# Editing a minibinder against ribosomal protein bL21

The binder covered a patch of strands and adjoining loops on large ribosomal subunit protein bL21, where hydrophobic side chains lay among polar and charged ones. Every shift in binding described here, like every structure, came from computation and was never checked by experiment.

Target sequence: MYAIIKTGGKQYRVTEGQMLKVEKLAQDVGQSVKFDDVLMVAAGDELHIGTPSVKDAAVTAEVVDQGRQAKIEIIKFKRRKHHMKRQGHRQDFTAVKITEIALGKAKKEVKTDGA

Starting binder: GPFDRPFDLTPEEKRLVKLIGLAAENGRPVTQRDFERFLRVMERQFGPQDPDDPYPMEDVIRFFMALVRQVEAEEAAANQ

Computed backbone of the complex, before any changes:
């Protein structure tokens, strides 16, 4: 089972247990986050396609790191900071671990064996 | 596209778009086979996917929604 989510203007193909970095989120390390903008969920042979988002689908993740490309704390005497120039577009990110891909009502009674 | 001229769909492609559109509108899944067949419709219109740069799912969905609207409008016009 995997899903395609959109967050921070980018799309990610995710599976349960996967680690990924996304645009910065407000939650602290250890908190859960819920991604509601789910474009598709694939569960075996069943694909739930968004129009544009899949209704009642959500992807839950746990924040495992809040990174900002280390703004080097200038440790008092170093300049690890000389690398700052090469990192001129340092962006904050949030690392998450996908804990659950939920399909609310998508599986009930879809039996299309018509006559 | 939103203002493109109508896409040239075969009758079989129109049936597929309608099938998938109805499923999506009712929150029902489609088979992987039917979705792959839909991707071939997109490839026939825009060319094959680059393995290193496949169609973003957002674009697939936008194209899909545009085709559903086109098929519904064509059917309404033809069956008045």
């Amino acid at each position: 089972m995997y899903a395609i989510i959109k967050t921070g203007g980018k799309q990610y193909r995710v599976t349960e247990g996967q680690m990924l970095k996304v645009e910065k989120l407000a939650q602290d390390v250890g908190q859960s986050v819920k991604f509601d903008d789910v474009l598709m969920v694939a569960a075996g042979d069943e694909l739930h396609i968004g129009t544009p988002s899949v209704k009642d689908a959500a992807v839950t993740a746990e924040v495992v790191d809040q990174g900002r490309q280390a703004k080097i704390e200038i440790i008092k005497f170093k300049r690890r900071k000389h690398h700052m120039k090469r990192q001129g577009h340092r962006q904050d990110f949030t690392a998450v671990k996908i804990t659950e891909i939920a399909l609310g009502k998508a599986k009930k009674e879809v039996k299309t064996d018509g006559a | 596209g939103p203002f493109d001229r109508p896409f040239d769909l075969t009758p079989e492609e129109k049936r597929l778009v309608k099938l998938i559109g109805l499923a999506a509108e009712n929150g029902r899944p489609v088979t992987q086979r039917d979705f792959e067949r839909f991707l071939r419709v997109m490839e026939r219109q825009f060319g094959p996917q680059d393995p290193d740069d496949p169609y973003p799912m957002e674009d697939v969905i936008r194209f899909f929604m545009a085709l559903v609207r086109q098929v519904e409008a064509e059917e309404a016009a033809a069956n008045q």

The starting design was the first lead. Each candidate was built on the current lead and compared with it, and its edits were dropped unless noted as carried forward. Edited residues always belonged to the binder.

## 1. Pro29 and Glu58

Leucine in place of Pro29, with aspartate in place of Glu58, was predicted to diminish binding sharply. Pro29, in a loop, had rested against target Glu46 and His48. Glu58, in helix 3, had formed a salt bridge with target Lys6 and hydrogen bonds with Gln11. The candidate could not be placed reliably on the target, so its contacts were unknown. A looser loop or a shorter acidic side chain might have been responsible.

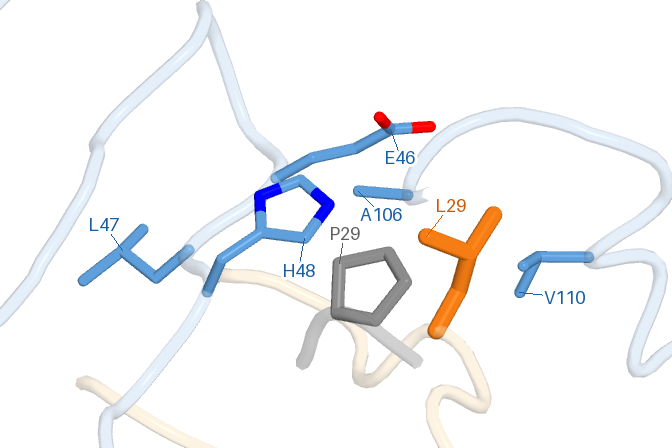
Leucine in place of Pro29 near target Glu46, Leu47 and His48, with the candidate overlaid on the earlier pose (old side chain gray, new orange, target blue). Throughout, dashed lines are the polar contacts of just the one model drawn; the text counts only contacts that most of the models share.

## 2. Pro29 and Thr31

With asparagine in place of Pro29 and lysine in place of Thr31, predicted affinity decreased steeply. Thr31, in the same loop, had only grazed target Asp45 and Leu47. Again no dependable binding arrangement emerged. Proline restricts the backbone, so its loss was a plausible but unproven cause.

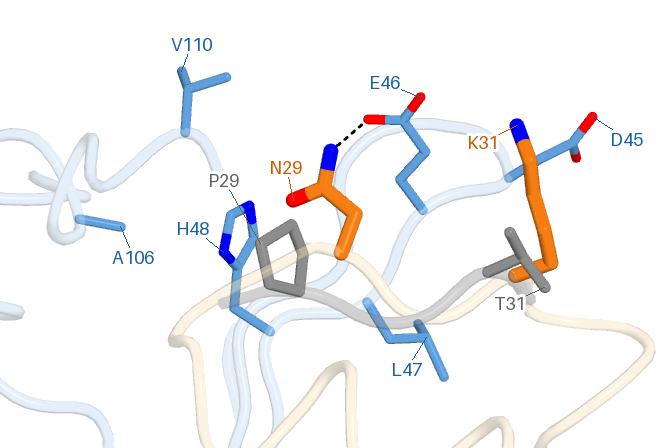
Asparagine in place of Pro29 and lysine in place of Thr31, near target Asp45, Glu46, Leu47 and His48.

## 3. Gln32 and Phe64

Arginine in place of Gln32, with leucine in place of Phe64, was predicted to boost binding. Arg32, in helix 2, kept the backbone pairing with target Asp45 and the packing on Leu47, and added a hydrogen bond to the backbone of Gly44. Arginine's long, donor-rich side chain suits such a reach. Position 64, in helix 3, went from brushing target Thr51 to brushing Ile49. Binder Ala24 and Met57 gained packing on Ile49, while binder Phe35 lost target Met40. Neither edit could be credited alone, and both were carried forward in the new lead.

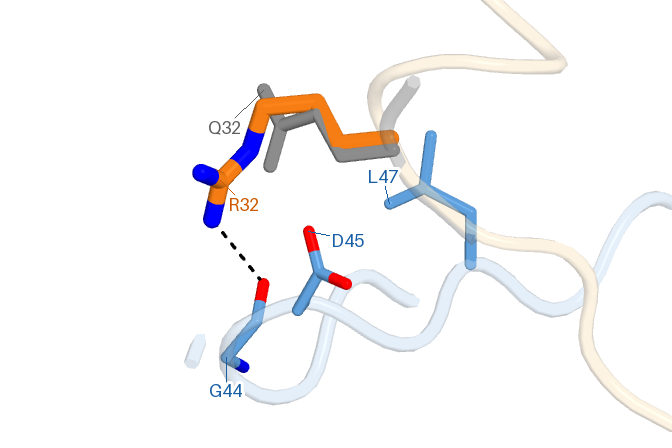
Arginine in place of Gln32, beside target Gly44, Asp45 and Leu47.

## 4. Arg32

Histidine in place of Arg32 left predicted affinity essentially unchanged. It also hydrogen-bonded to the backbone of target Gly44 and packed on Leu47. Backbone pairing with Asp45 gave way to packing and a different hydrogen bond to that residue. Arginine's length and full charge therefore seemed dispensable.

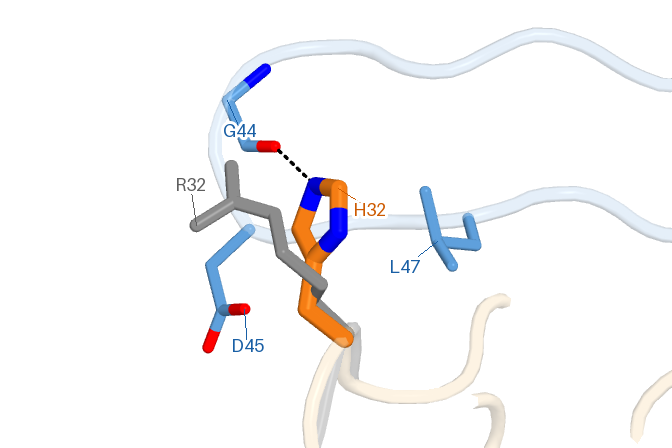
Histidine in place of Arg32, beside target Gly44, Asp45 and Leu47.

## 5. Pro29 and Met57

Histidine in place of Pro29 and tyrosine in place of Met57 were together expected to hurt badly. His29 retained the contacts with target Glu46 and His48. In helix 3, Tyr57 still lay against target Ile4, Leu39 and Met40 but lost Ile49. Binder Val30 and Glu58 gained contacts, yet binder Ile61 lost target Leu39, Gly50 and Pro52. The rigid ring may have fitted less well than flexible methionine, shifting the helix.

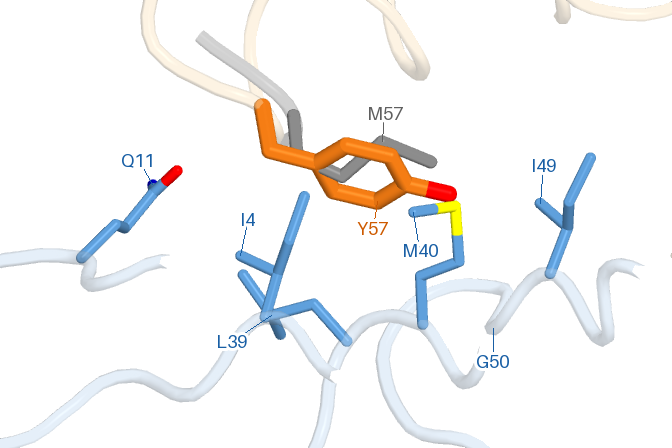
Tyrosine in place of Met57, among target Ile4, Gln11, Leu39, Met40 and Ile49.

## 6. Asp52

Glutamate in place of Asp52 was expected to make little difference. Neither version of this loop residue held a lasting contact with the target, and the charge was conserved.

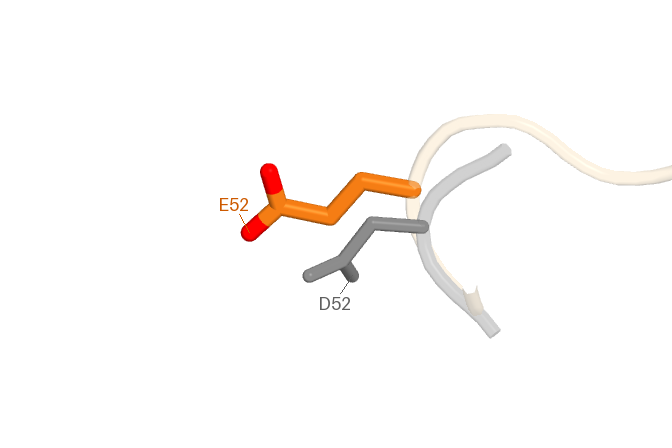
Glutamate in place of Asp52, with no target residue near enough to draw.

## 7. Val30 and Ile61

Threonine in place of Val30 and valine in place of Ile61 brought a large decrease in predicted affinity. Thr30 preserved the loop's backbone pairing with target Leu47 but no longer packed against it. Ile61 had packed on target Leu39, Gly50 and Pro52, whereas the shorter valine merely skimmed Ile49, Gly50 and Thr51. Both edits removed hydrophobic contact, the likely cost.

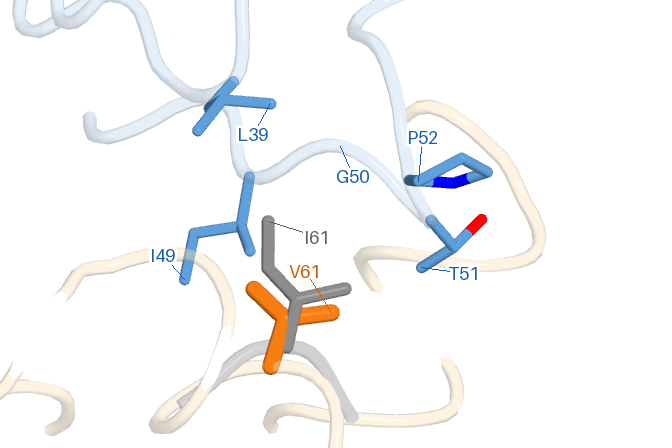
Valine in place of Ile61, near target Leu39, Ile49, Gly50, Thr51 and Pro52.

## 8. Ala24 and Pro29

Phenylalanine in place of both Ala24 and Pro29 was predicted to diminish binding greatly. In helix 1, Phe24 kept target Ile49 and added Thr51, while Phe29 retained proline's partners. Binder Val30 and Ile61 moved onto Ile49, giving up their packing on target Leu47 and Leu39, respectively. The added bulk may have disturbed how the binder sat.

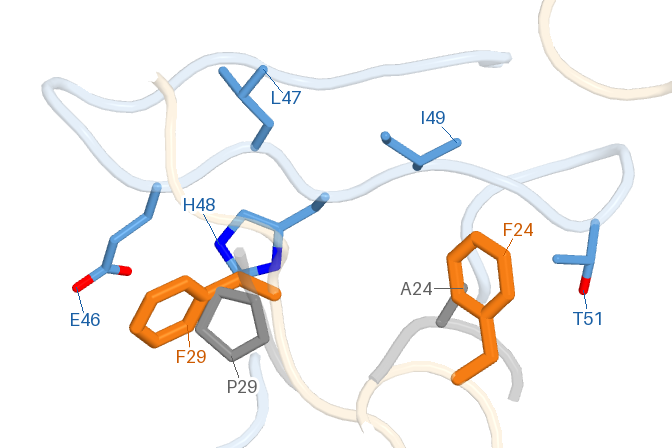
Phenylalanine in place of Ala24 and Pro29, near target Glu46, His48, Ile49 and Thr51, with the old binder overlaid on the new pose.

## 9. Arg32 and Pro56

Proline in place of Arg32, with valine in place of Pro56, was expected to hurt. Pro32 packed on target Asp45 and Leu47, but the hydrogen bonds to Gly44 and Asp45 vanished, as fitted a residue with neither a backbone NH nor a polar side chain. Loop position 56 stayed in faint contact with target Gln11, making the lost bonds the likelier explanation.

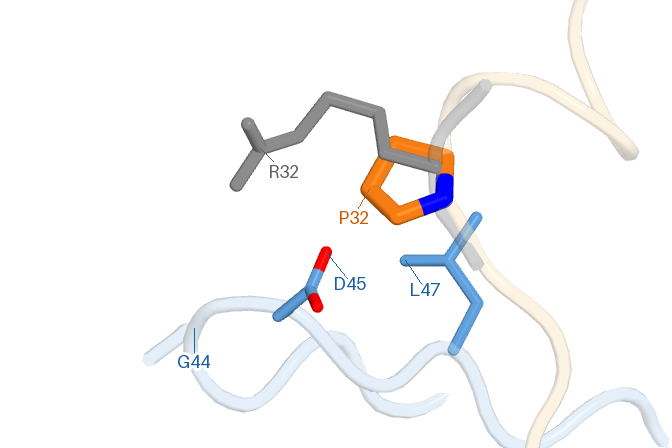
Proline in place of Arg32, beside target Gly44, Asp45 and Leu47.

## 10. Thr31 and Arg32

Predicted affinity decreased with serine in place of Thr31 and methionine in place of Arg32. Ser31 remained peripheral. Met32 kept the backbone pairing with target Asp45 but had no side-chain donor for Gly44, which may have mattered. Binder Val30 also shifted its packing from target Leu47 to Ile49, and binder Met57 lost Ile49.

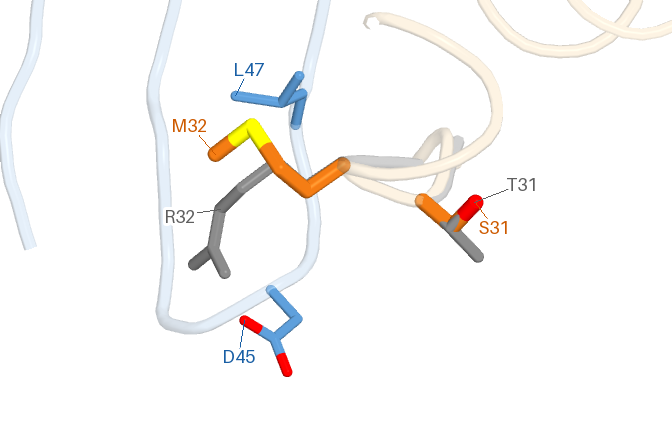
Methionine in place of Arg32 and serine in place of Thr31, near target Asp45 and Leu47, with the old binder overlaid on the new pose.

## 11. Glu58 and Leu64

Threonine in place of Glu58, with isoleucine in place of Leu64, was predicted to diminish binding. Thr58 hydrogen-bonded to target Gln11 and packed on Leu39, but the salt bridge to Lys6 was gone. Position 64 still only brushed target Ile49. The new contacts apparently failed to make up for the lost charge pair.

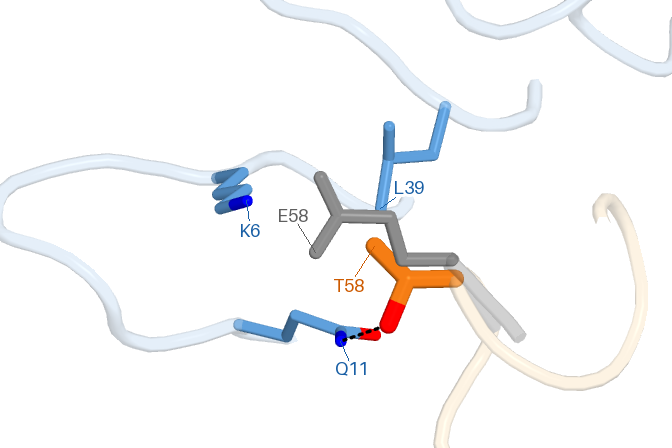
Threonine in place of Glu58, near target Lys6, Gln11 and Leu39.

## 12. Pro6

Valine in place of Pro6 was expected to help. This loop position had no persistent contact with the target before or after, so the interface did not explain the gain. The edit was carried forward, and this candidate became the current lead.

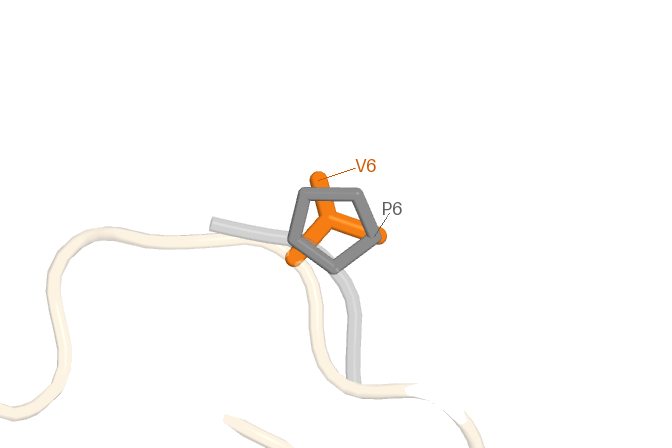
Valine in place of Pro6, with no target residue near enough to draw.

## 13. Ala24 and Pro29

With methionine in place of Ala24 and alanine in place of Pro29, predicted affinity decreased. Met24 still packed on target Ile49, and Ala29 on Glu46 and His48, while binder Val30, Arg32 and Ile61 gained packing. The contacts did not account for the decline, though a less rigid loop might have.

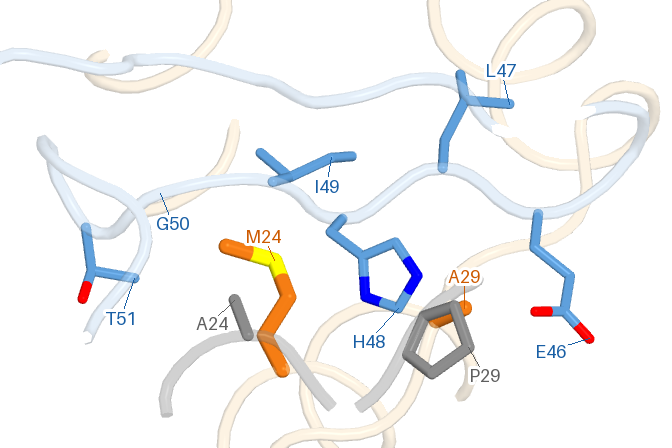
Alanine in place of Pro29 and methionine in place of Ala24, near target Glu46, His48 and Ile49.

## 14. Glu58

Arginine in place of Glu58 was expected to hurt. The backbone hydrogen bond to target Gln11 survived, but the salt bridge with Lys6 was replaced by two positive charges close together. As a lone edit, this gave the clearest evidence that an acidic side chain suited the position.

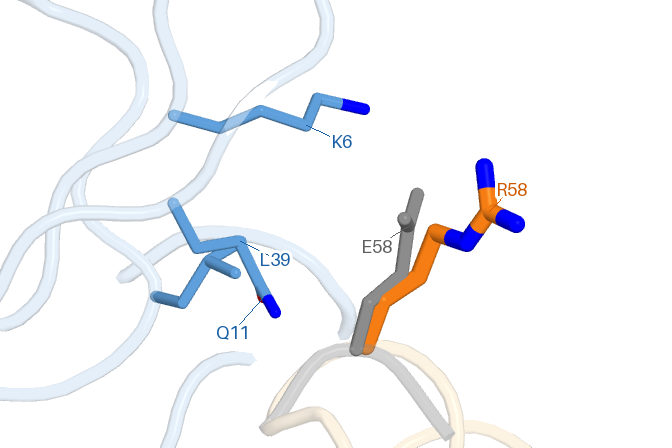
Arginine in place of Glu58, near target Lys6, Gln11 and Leu39.

## 15. Ala24 and Arg32

Lysine in place of Ala24, with glutamine in place of Arg32, was predicted to diminish binding severely. Lys24 packed on target Thr51 instead of Ile49, perhaps because a charged side chain suited that hydrophobic spot poorly. Gln32 kept target Asp45 and Leu47 but lost the bond to Gly44. Binder Met57 also left Ile49, as binder Val30 and Ile61 moved onto it. Either edit could have contributed.

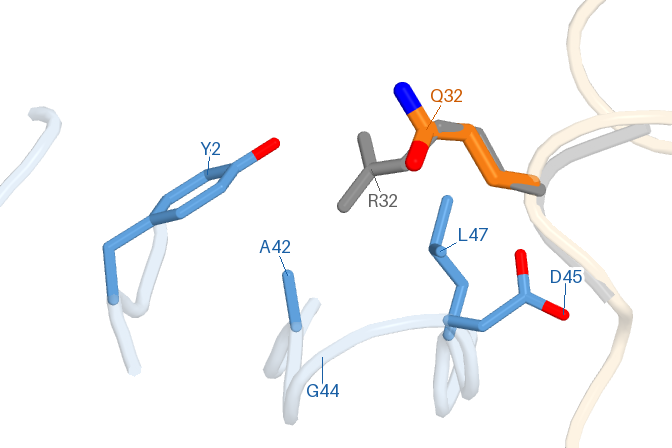
Glutamine in place of Arg32, near target Gly44, Asp45 and Leu47.

## 16. Thr31 and Pro56

Serine in place of Thr31 and phenylalanine in place of Pro56 produced a steep decrease in predicted affinity. Position 31 still just touched target Asp45, and position 56 Gln11, so the contacts offered no explanation. Proline may have helped shape the loop leading into helix 3.

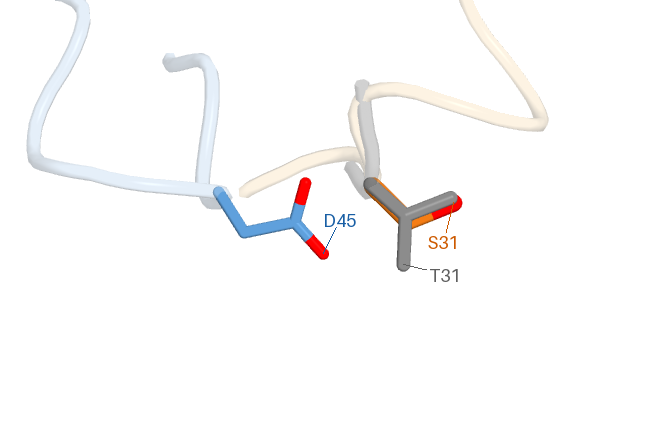
Serine in place of Thr31, near target Asp45.

## The final design

Candidate 12 was the best overall, carrying valine in place of Pro6, arginine in place of Gln32 and leucine in place of Phe64. Its predicted affinity was far above that of the start, and its interface was modelled with confidence.

Final binder: GPFDRVFDLTPEEKRLVKLIGLAAENGRPVTRRDFERFLRVMERQFGPQDPDDPYPMEDVIRFLMALVRQVEAEEAAANQ

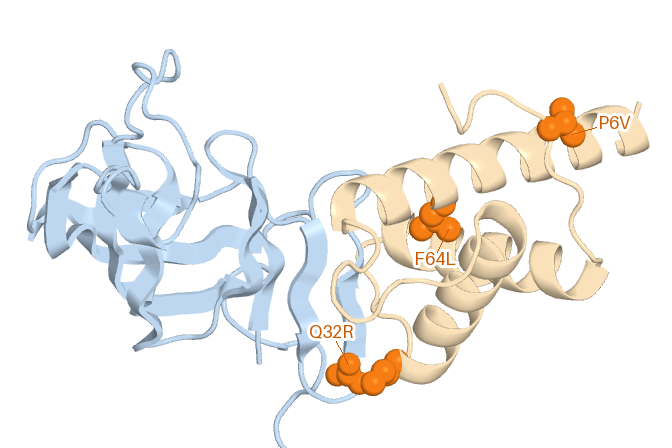
The whole final complex, with the target pale blue, the binder pale orange and the side chains that differ from the start as orange spheres.

## What the target wanted

The predictions favored hydrophobic side chains over the target's nonpolar surface: binder Val30 and Phe35 on Leu47, Met57 on Ile4, Leu39, Met40 and Ile49, and Ile61 on Leu39, Gly50 and Pro52. A small binder Ala24 against target Ile49 and binder Met65 against Thr51 completed this packing.

Around it, they favored backbone pairing of binder positions 30 and 32 with target Leu47 and Asp45, arginine or histidine at 32 to reach target Gly44, and glutamate at 58 facing target Lys6.

The clearest thing to avoid was a positive charge at binder position 58. The predictions also disfavored replacing binder Pro29 or Pro56, enlarging Ala24, putting a ring at 57, making 30 polar or shortening 61, although these cautions all rested on paired edits.